# Designing a nanobody against a bacterial response regulatory domain

The target is a bacterial response regulatory domain-containing protein.

Target sequence: METSPKSILIIDDEEAIVLLLTTIFGLYGYTSHSCTQPLHAFRMAEELKPDLIILDIAMPEKDGYEICVELKASPSTRNIPIIMLTALALNQDRRKGLEAGADGFVFKPFDPQVVMAEIGRLLS

Starting nanobody, numbered sequentially along the chain: EVQLVESGGGLVQPGGSLRLSCTTSTSLSSITLVGWYRQAPGKQRELVASILNNGRAKYADSMKGRFTISRDNARNTVFLEMNNLTTEDTAVYYCNAISLRGGARASNYWGQGTQVTVSS

Folding the sequences together gives this model.
Amino acid sequence: METSPKSILIIDDEEAIVLLLTTIFGLYGYTSHSCTQPLHAFRMAEELKPDLIILDIAMPEKDGYEICVELKASPSTRNIPIIMLTALALNQDRRKGLEAGADGFVFKPFDPQVVMAEIGRLLS
Amino acid sequence: EVQLVESGGGLVQPGGSLRLSCTTSTSLSSITLVGWYRQAPGKQRELVASILNNGRAKYADSMKGRFTISRDNARNTVFLEMNNLTTEDTAVYYCNAISLRGGARASNYWGQGTQVTVSS
């Protein structure tokens, strides 16, 4: 029986965050894909069917709350765990994420170990 | 603003070794991730190796076993030791630093690059 590496889709328009997360995920044995264009995020998630999604909230044209709602509404993607990256621990941001169906939160600036712990919790 | 200065490039024969240095203008301990990338003529930039502030390192598969990345916080320097070089290693090598300090967005810095040429 072969164990395939789990895959993570990173939805973040910020190149530095994508580079950092891609590096960290590779160190922990994950395969990663990135989407820097929020308008393409839903379709990319449907095509890739990743095991987990990292979703930035503050993006141009379409924010992470809107994308999270779409992903959780569709039968093809609703079961994929979503961790949202949020700039501040404001009650408004957390409440909006919970209402959109997010499965976890990581606050920026983040500690890489905190991100990996949240992923481990949701994929176990 | 963080400045990155690469050094240690040059001309080397196949089978030879080089040690690249990336010196940061600020404390290295405040930088989350430092990476070495390379770009050969007509090719896209590719990761060579990277190292987190906790010392964990990642290598591209093709460099595994030949290259070693390390950090020296006292000298604010990240090293790339390259062994058993071949002509396919000829490229400009760039240092990249990512810092998560200072708010919601990451700061991303690139050096100017140092040329490595492997030729007999």
């Amino acid at each position: 029986m072969e164990t395939s590496p789990k895959s993570i889709l990173i939805i973040d328009d910020e190149e530095a965050i994508v580079l950092l997360l891609t590096t960290i995920f590779g160190l922990y044995g994950y395969t990663s894909h990135s989407c820097t264009q929020p308008l393409h995020a839903f379709r990319m998630a449907e095509e890739l069917k990743p095991d987990l999604i990292i979703l930035d909230i503050a993006m141009p044209e379409k924010d992470g709350y809107e994308i999270c709602v779409e992903l959780k509404a569709s039968p093809s993607t609703r079961n994929i765990p979503i961790i949202m990256l949020t700039a501040l621990a404001l009650n408004q941001d957390r409440r909006k994420g919970l209402e959109a169906g997010a499965d976890g939160f990581v606050f920026k600036p983040f500690d890489p170990q905190v991100v990996m712990a949240e992923i481990g919790r949701l994929l176990s | 603003e963080v400045q990155l200065v690469e050094s240690g490039g040059g001309l080397v024969q196949p089978g030879g070794s080089l040690r690249l240095s990336c010196t940061t203008s600020t404390s290295l301990s405040s930088i989350t991730l430092v990476g070495w990338y390379r770009q050969a003529p007509g090719k896209q930039r590719e990761l060579v190796a990277s190292i987190l502030n906790n010392g964990r390192a990642k290598y591209a598969d093709s460099m595994k076993g030949r290259f070693t990345i390390s950090r020296d916080n006292a000298r604010n320097t990240v090293f790339l030791e390259m062994n058993n070089l071949t002509t396919e290693d000829t490229a400009v090598y760039y240092c990249n630093a990512i810092s998560l300090r200072g708010g919601a967005r990451a700061s991303n810095y690139w050096g100017q690059g140092t040329q490595v040429t492997v030729s007999s």

All structures and binding changes here are computed predictions, and none has been checked by measurement.

## The three CDRs

The first trial is S50A, in the nanobody's CDR2, where Ser50 only grazes target Thr23. Predicted binding is improved, and this becomes the running best. Ala50 brushes target Thr23 and Leu27, while binder Leu52 gains contact with target Pro112. A methyl may suit these largely nonpolar surroundings, though such faint contacts explain little.

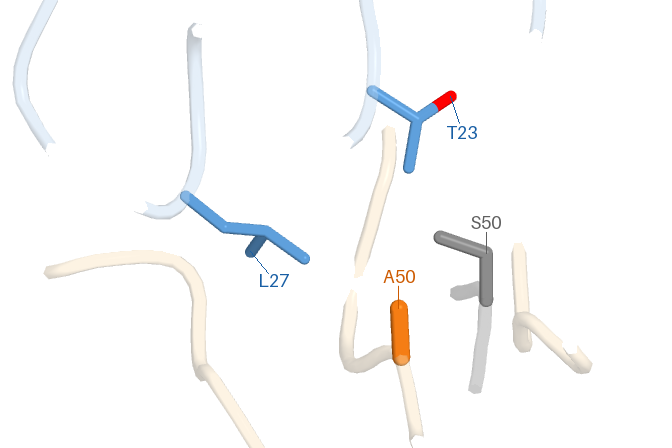
S50A beside target Thr23 and Leu27, with the old side chain gray, the new one orange and target residues blue. These views use one predicted model apiece and draw its polar contacts as dashes; the text counts only contacts that most of the models share.

Next comes L100Q+N108L in CDR3. Leu100 rests against target Leu20 and Phe110, and Asn108 against target Ala16. The pair is predicted to improve binding and is kept. Gln100 lies along target Leu20 and Pro109 and hydrogen-bonds to the backbone of Phe110. Leu108 touches target Ala16 and Leu19, and binder Thr32 now meets target Leu20. Both the hydrogen bond and the wider hydrophobic contact could help, but this trial cannot separate them.

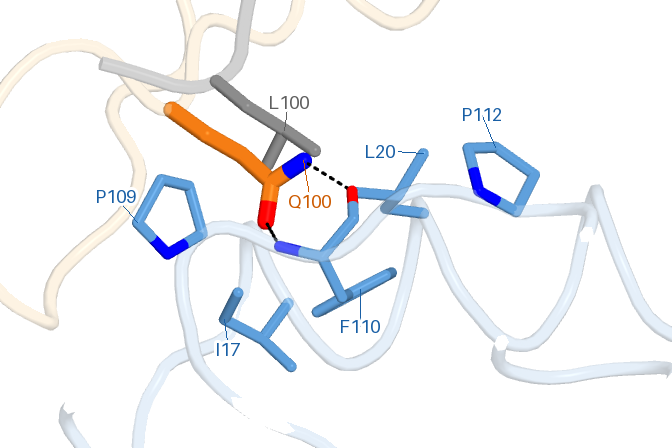
L100Q among target Ile17, Leu20, Pro109, Phe110 and Pro112.

T32S+R56L changes Thr32 in CDR1, which touches target Leu20, and Arg56 in CDR2, which leans on target Tyr28 and hydrogen-bonds to the Leu27 backbone. This design is predicted to bind better and becomes the running best. Ser32 and Leu56 keep the contacts with Leu20 and Tyr28, but the hydrogen bond goes, as does a contact between binder Lys58 and target Gly26. Leucine may be a good partner for the tyrosine ring, although either substitution could be responsible.

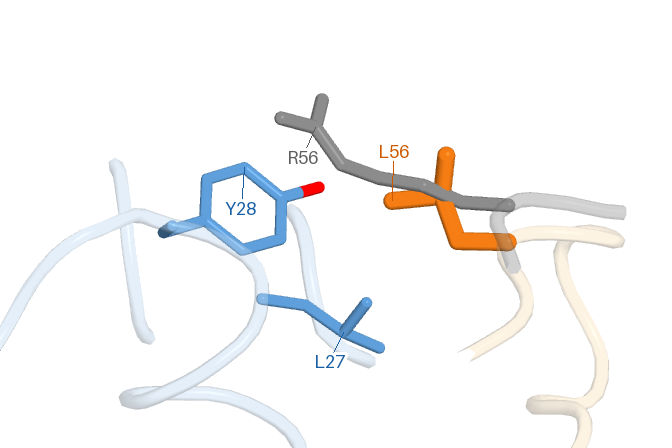
R56L next to target Leu27 and Tyr28.

L52F enlarges a leucine nestled among target Ile24, Leu27 and Pro112. Predicted binding is essentially unchanged, so Leu52 stays. The ring keeps those partners and adds target Leu20 and Thr23, while binder Asn54 gains a hydrogen bond to target Gln113. However, binder Ser32 leaves target Leu20, and binder Leu56 trades target Tyr28 for Leu27. Gains and losses may cancel.

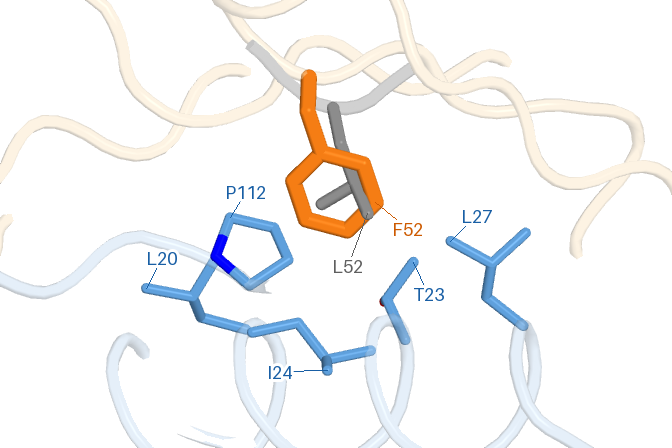
L52F amid target Leu20, Thr23, Ile24, Leu27 and Pro112.

## CDR3 and the surface around target Leu20 and Phe110

Q100L restores the original leucine in place of the glutamine that touches target Leu20 and Pro109 and bonds to the Phe110 backbone. Predicted binding is sharply reduced, and Gln100 is retained. Leu100 only skims target Ile17, Pro109 and Phe110, and its side chain cannot form a hydrogen bond. This single substitution suggests that glutamine contributed to the earlier paired gain.

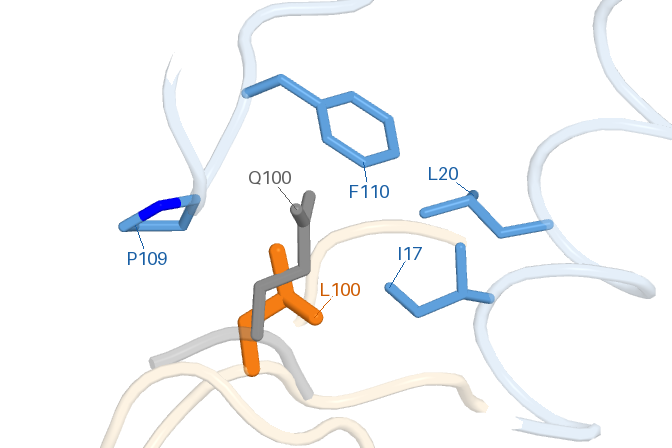
Q100L with target Ile17, Leu20, Pro109 and Phe110.

I98V trims one carbon from an isoleucine in contact with target Ala16, Leu19 and Leu20. It is predicted to improve binding and joins the running best. Val98 keeps Ala16 and Leu20, while binder Leu33 takes over the contact with Leu19. The smaller side chain may let its neighbor settle against the target helix.

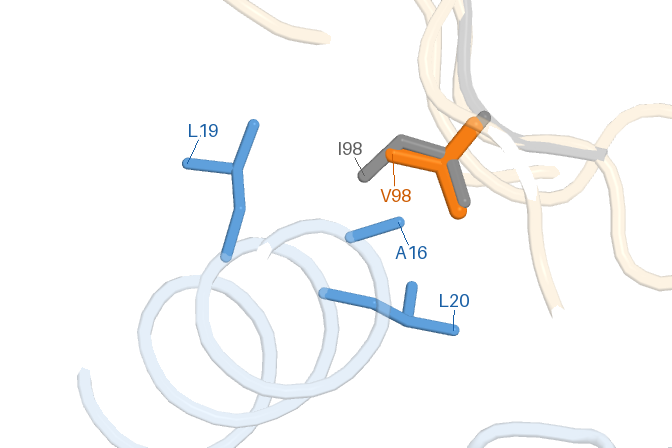
I98V facing target Ala16, Leu19 and Leu20.

In Q100K+A106N, the outgoing Gln100 contacts target Leu20, Pro109 and Phe110, with its hydrogen bond to the last. Ala106 touches target Ile17 and bonds through its own backbone to target Glu14. The variant is predicted to bind far worse and is dropped. Lys100 forms a salt bridge with target Asp111 but loses glutamine's contacts, and Asn106 finds no lasting partner. One charge pair apparently cannot replace both anchors, though each substitution's share is unknown.

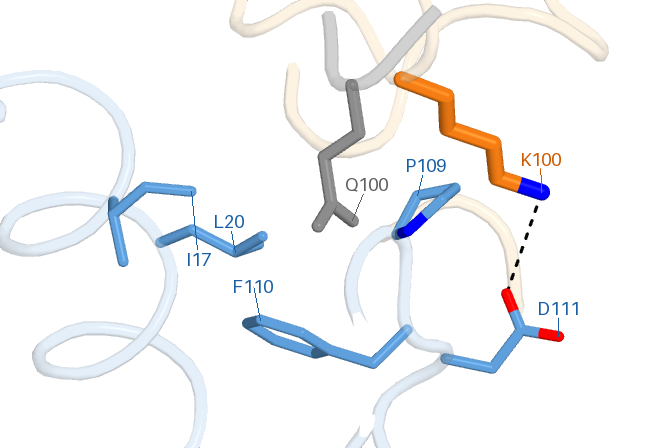
Q100K near target Ile17, Leu20, Pro109, Phe110 and Asp111.

Q100W puts a large aromatic in place of the same glutamine beside target Leu20, Pro109 and Phe110. Predicted binding is about the same, and the running best stands. Trp100 spreads over target Ile17, Lys108, Pro109 and Phe110, and binder Ala104 also reaches that lysine. The bond to Phe110 disappears, along with those from binder Asn53 to target Asp111 and binder Ala106 to target Glu14. Broad packing seems to make up for the lost hydrogen bonds.

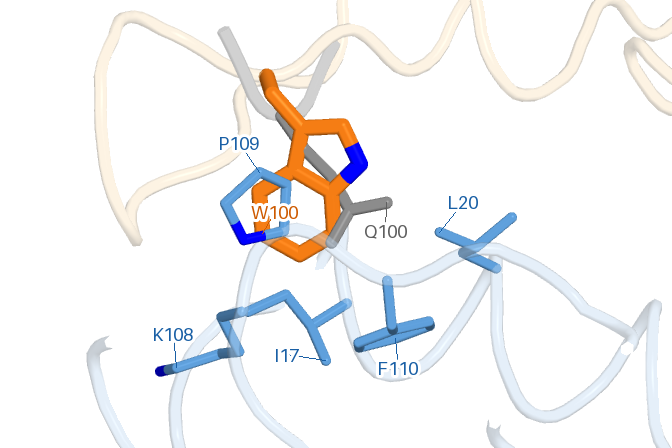
Q100W against target Ile17, Leu20, Lys108, Pro109 and Phe110.

## CDR2 and its neighbors at target Tyr28, Asp111 and Thr23

N54G+L56F alters Asn54, in faint contact with target Tyr28 and Pro112, and Leu56, which rests on Tyr28. Together they are predicted to impair binding, and neither is kept. Gly54 makes no persistent contact, Phe56 merely brushes target Leu27, and binder Asn53 loses its bond to target Asp111. A more flexible loop or a poorly fitting ring could be the cause.

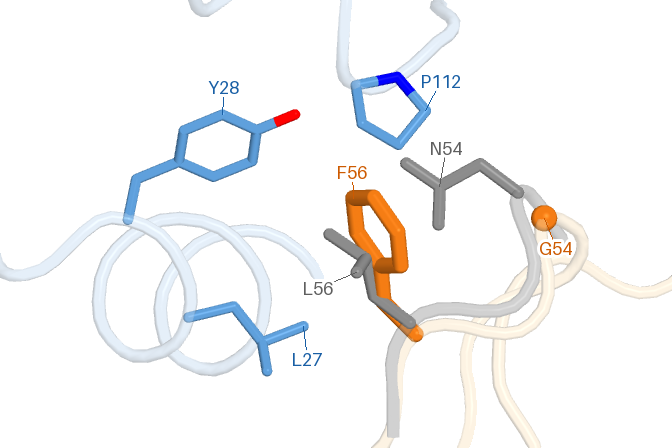
N54G+L56F by target Leu27, Tyr28 and Pro112.

N53V+Q100V replaces two amides: Asn53, bonded to target Asp111, and Gln100, bonded to the target's Phe110 backbone. Predicted binding is greatly reduced, so both amides remain. Val53 has no stable partner, and Val100 touches only target Ile17 and Pro109. Valine probably offers too little surface to offset the missing bonds, but the two effects are not separated.

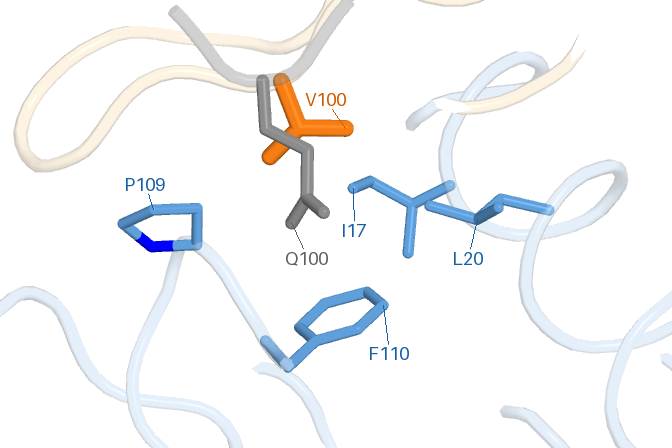
Q100V alongside target Ile17, Leu20, Pro109 and Phe110.

A50S reverses the first substitution, at an alanine that now has no consistent target contact. Predicted binding is effectively unchanged, and Ala50 stays. Ser50 grazes target Thr23, which binder Leu52 now also touches. Alanine's early advantage evidently depends on context or was never robust.

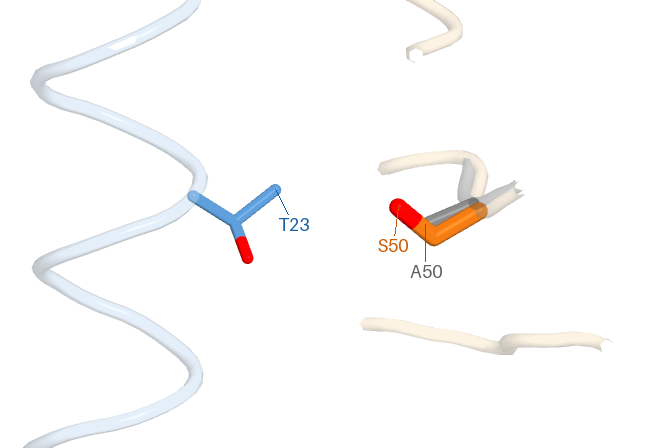
A50S near target Thr23.

## Binder Leu52 and Leu33 on the target helix

L52M swaps the branched leucine among target Ile24, Leu27 and Pro112 for a flexible, unbranched side chain. The design is predicted to bind much worse and is set aside. Met52 touches the same residues, so its contacts do not explain the drop. Binder Asn53 loses its bond to target Asp111, but that also happened with Q100W without a net penalty.

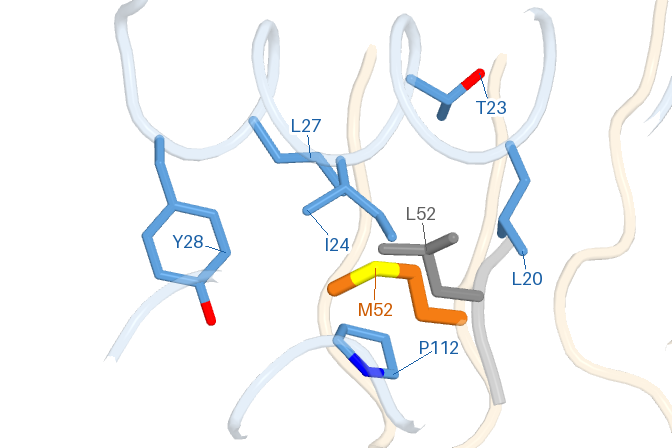
L52M with target Leu20, Thr23, Ile24, Leu27, Tyr28 and Pro112.

L52G removes the side chain that meets target Ile24, Leu27 and Pro112. This is predicted to impair binding severely, and Leu52 is retained. Gly52 holds no contact, binder Leu33 leaves target Leu19, and Asn53 again lets go of target Asp111. Emptying this hydrophobic site likely loosens its surroundings too.

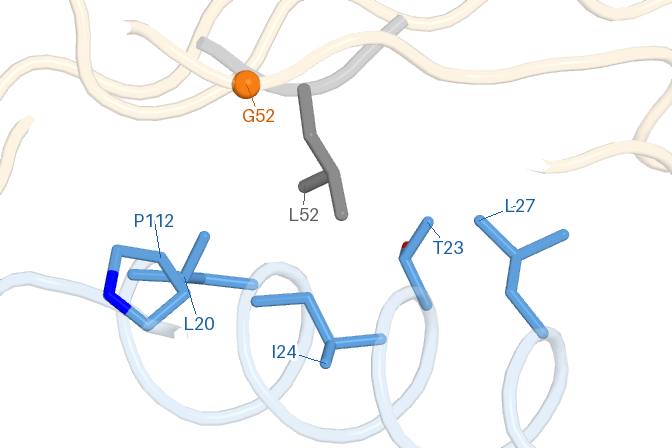
L52G opposite target Leu20, Thr23, Ile24, Leu27 and Pro112.

L33F+L52P changes that leucine along with Leu33 in CDR1, which covers target Leu19, Leu20 and Thr23. Predicted binding is strongly reduced, and the pair is discarded. The nanobody shifts on the target: Phe33 meets Leu20, Thr23 and Ile24, while Pro52 keeps only Pro112. Binder framework residues Tyr37 and Leu47 reach target Thr23, but binder Ser32, Asn53 and Leu56 lose their partners. Extra bulk, proline's backbone constraint or both may force the move.

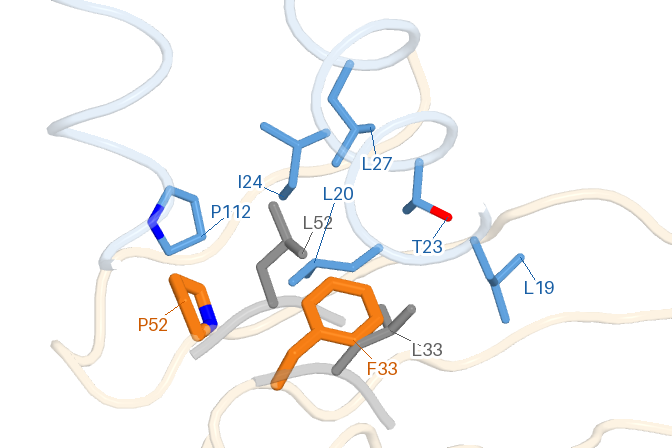
L33F+L52P among target Leu19, Leu20, Thr23, Ile24, Leu27 and Pro112.

L33N places an amide of similar size where leucine covers target Leu19, Leu20 and Thr23. The variant is predicted to bind worse and is not adopted. Asn33 only skims those residues, and binder Asn53 loses its bond to target Asp111. A polar group is probably a poor match for this greasy helix face.

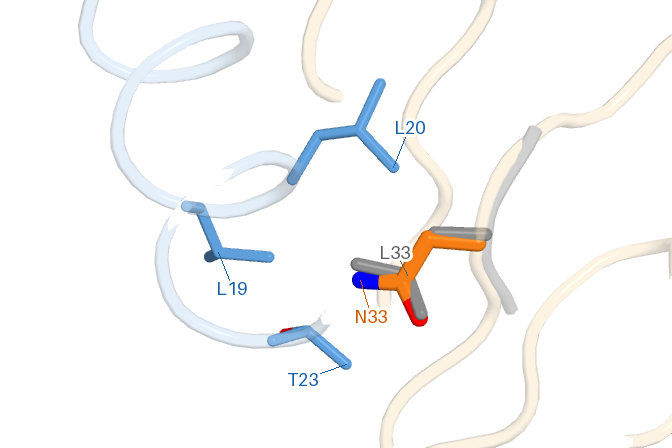
L33N facing target Leu19, Leu20 and Thr23.

## What this target wants from a binder

The best design carries T32S+S50A+R56L+I98V+L100Q+N108L and is predicted to bind far better than the start, with a confidently modelled interface.

Final sequence: EVQLVESGGGLVQPGGSLRLSCTTSTSLSSISLVGWYRQAPGKQRELVAAILNNGLAKYADSMKGRFTISRDNARNTVFLEMNNLTTEDTAVYYCNAVSQRGGARASLYWGQGTQVTVSS

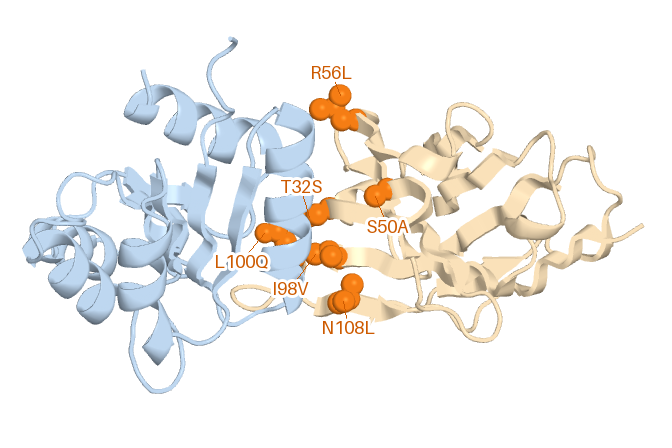
The final complex, with the target pale blue, the binder pale orange and side chains that differ from the start as orange spheres.

The predictions favor well-fitted hydrophobic side chains along the target helix from Ala16 to Tyr28. Binder Leu33 covers Leu19, Leu20 and Thr23, and binder Leu52 sits among Ile24, Leu27 and Pro112, where phenylalanine is also tolerated. Valine is preferred to isoleucine at binder position 98. Leu56 and Leu108 extend the nonpolar contact, though each arrived in a pair.

Beside the target's loops, the predictions favor glutamine at binder position 100, bonded to the Phe110 backbone, with tryptophan a comparable alternative. Binder Asn53 pairs with target Asp111, while Ala106's backbone and the salt bridge from Arg105, which was never varied, hold target Glu14. Position 50 accepts alanine or serine.

The predictions argue against asparagine at binder position 33, methionine or glycine at 52, and leucine at 100. They also disfavor Q100K+A106N, N54G+L56F, N53V+Q100V and L33F+L52P, but only as pairs.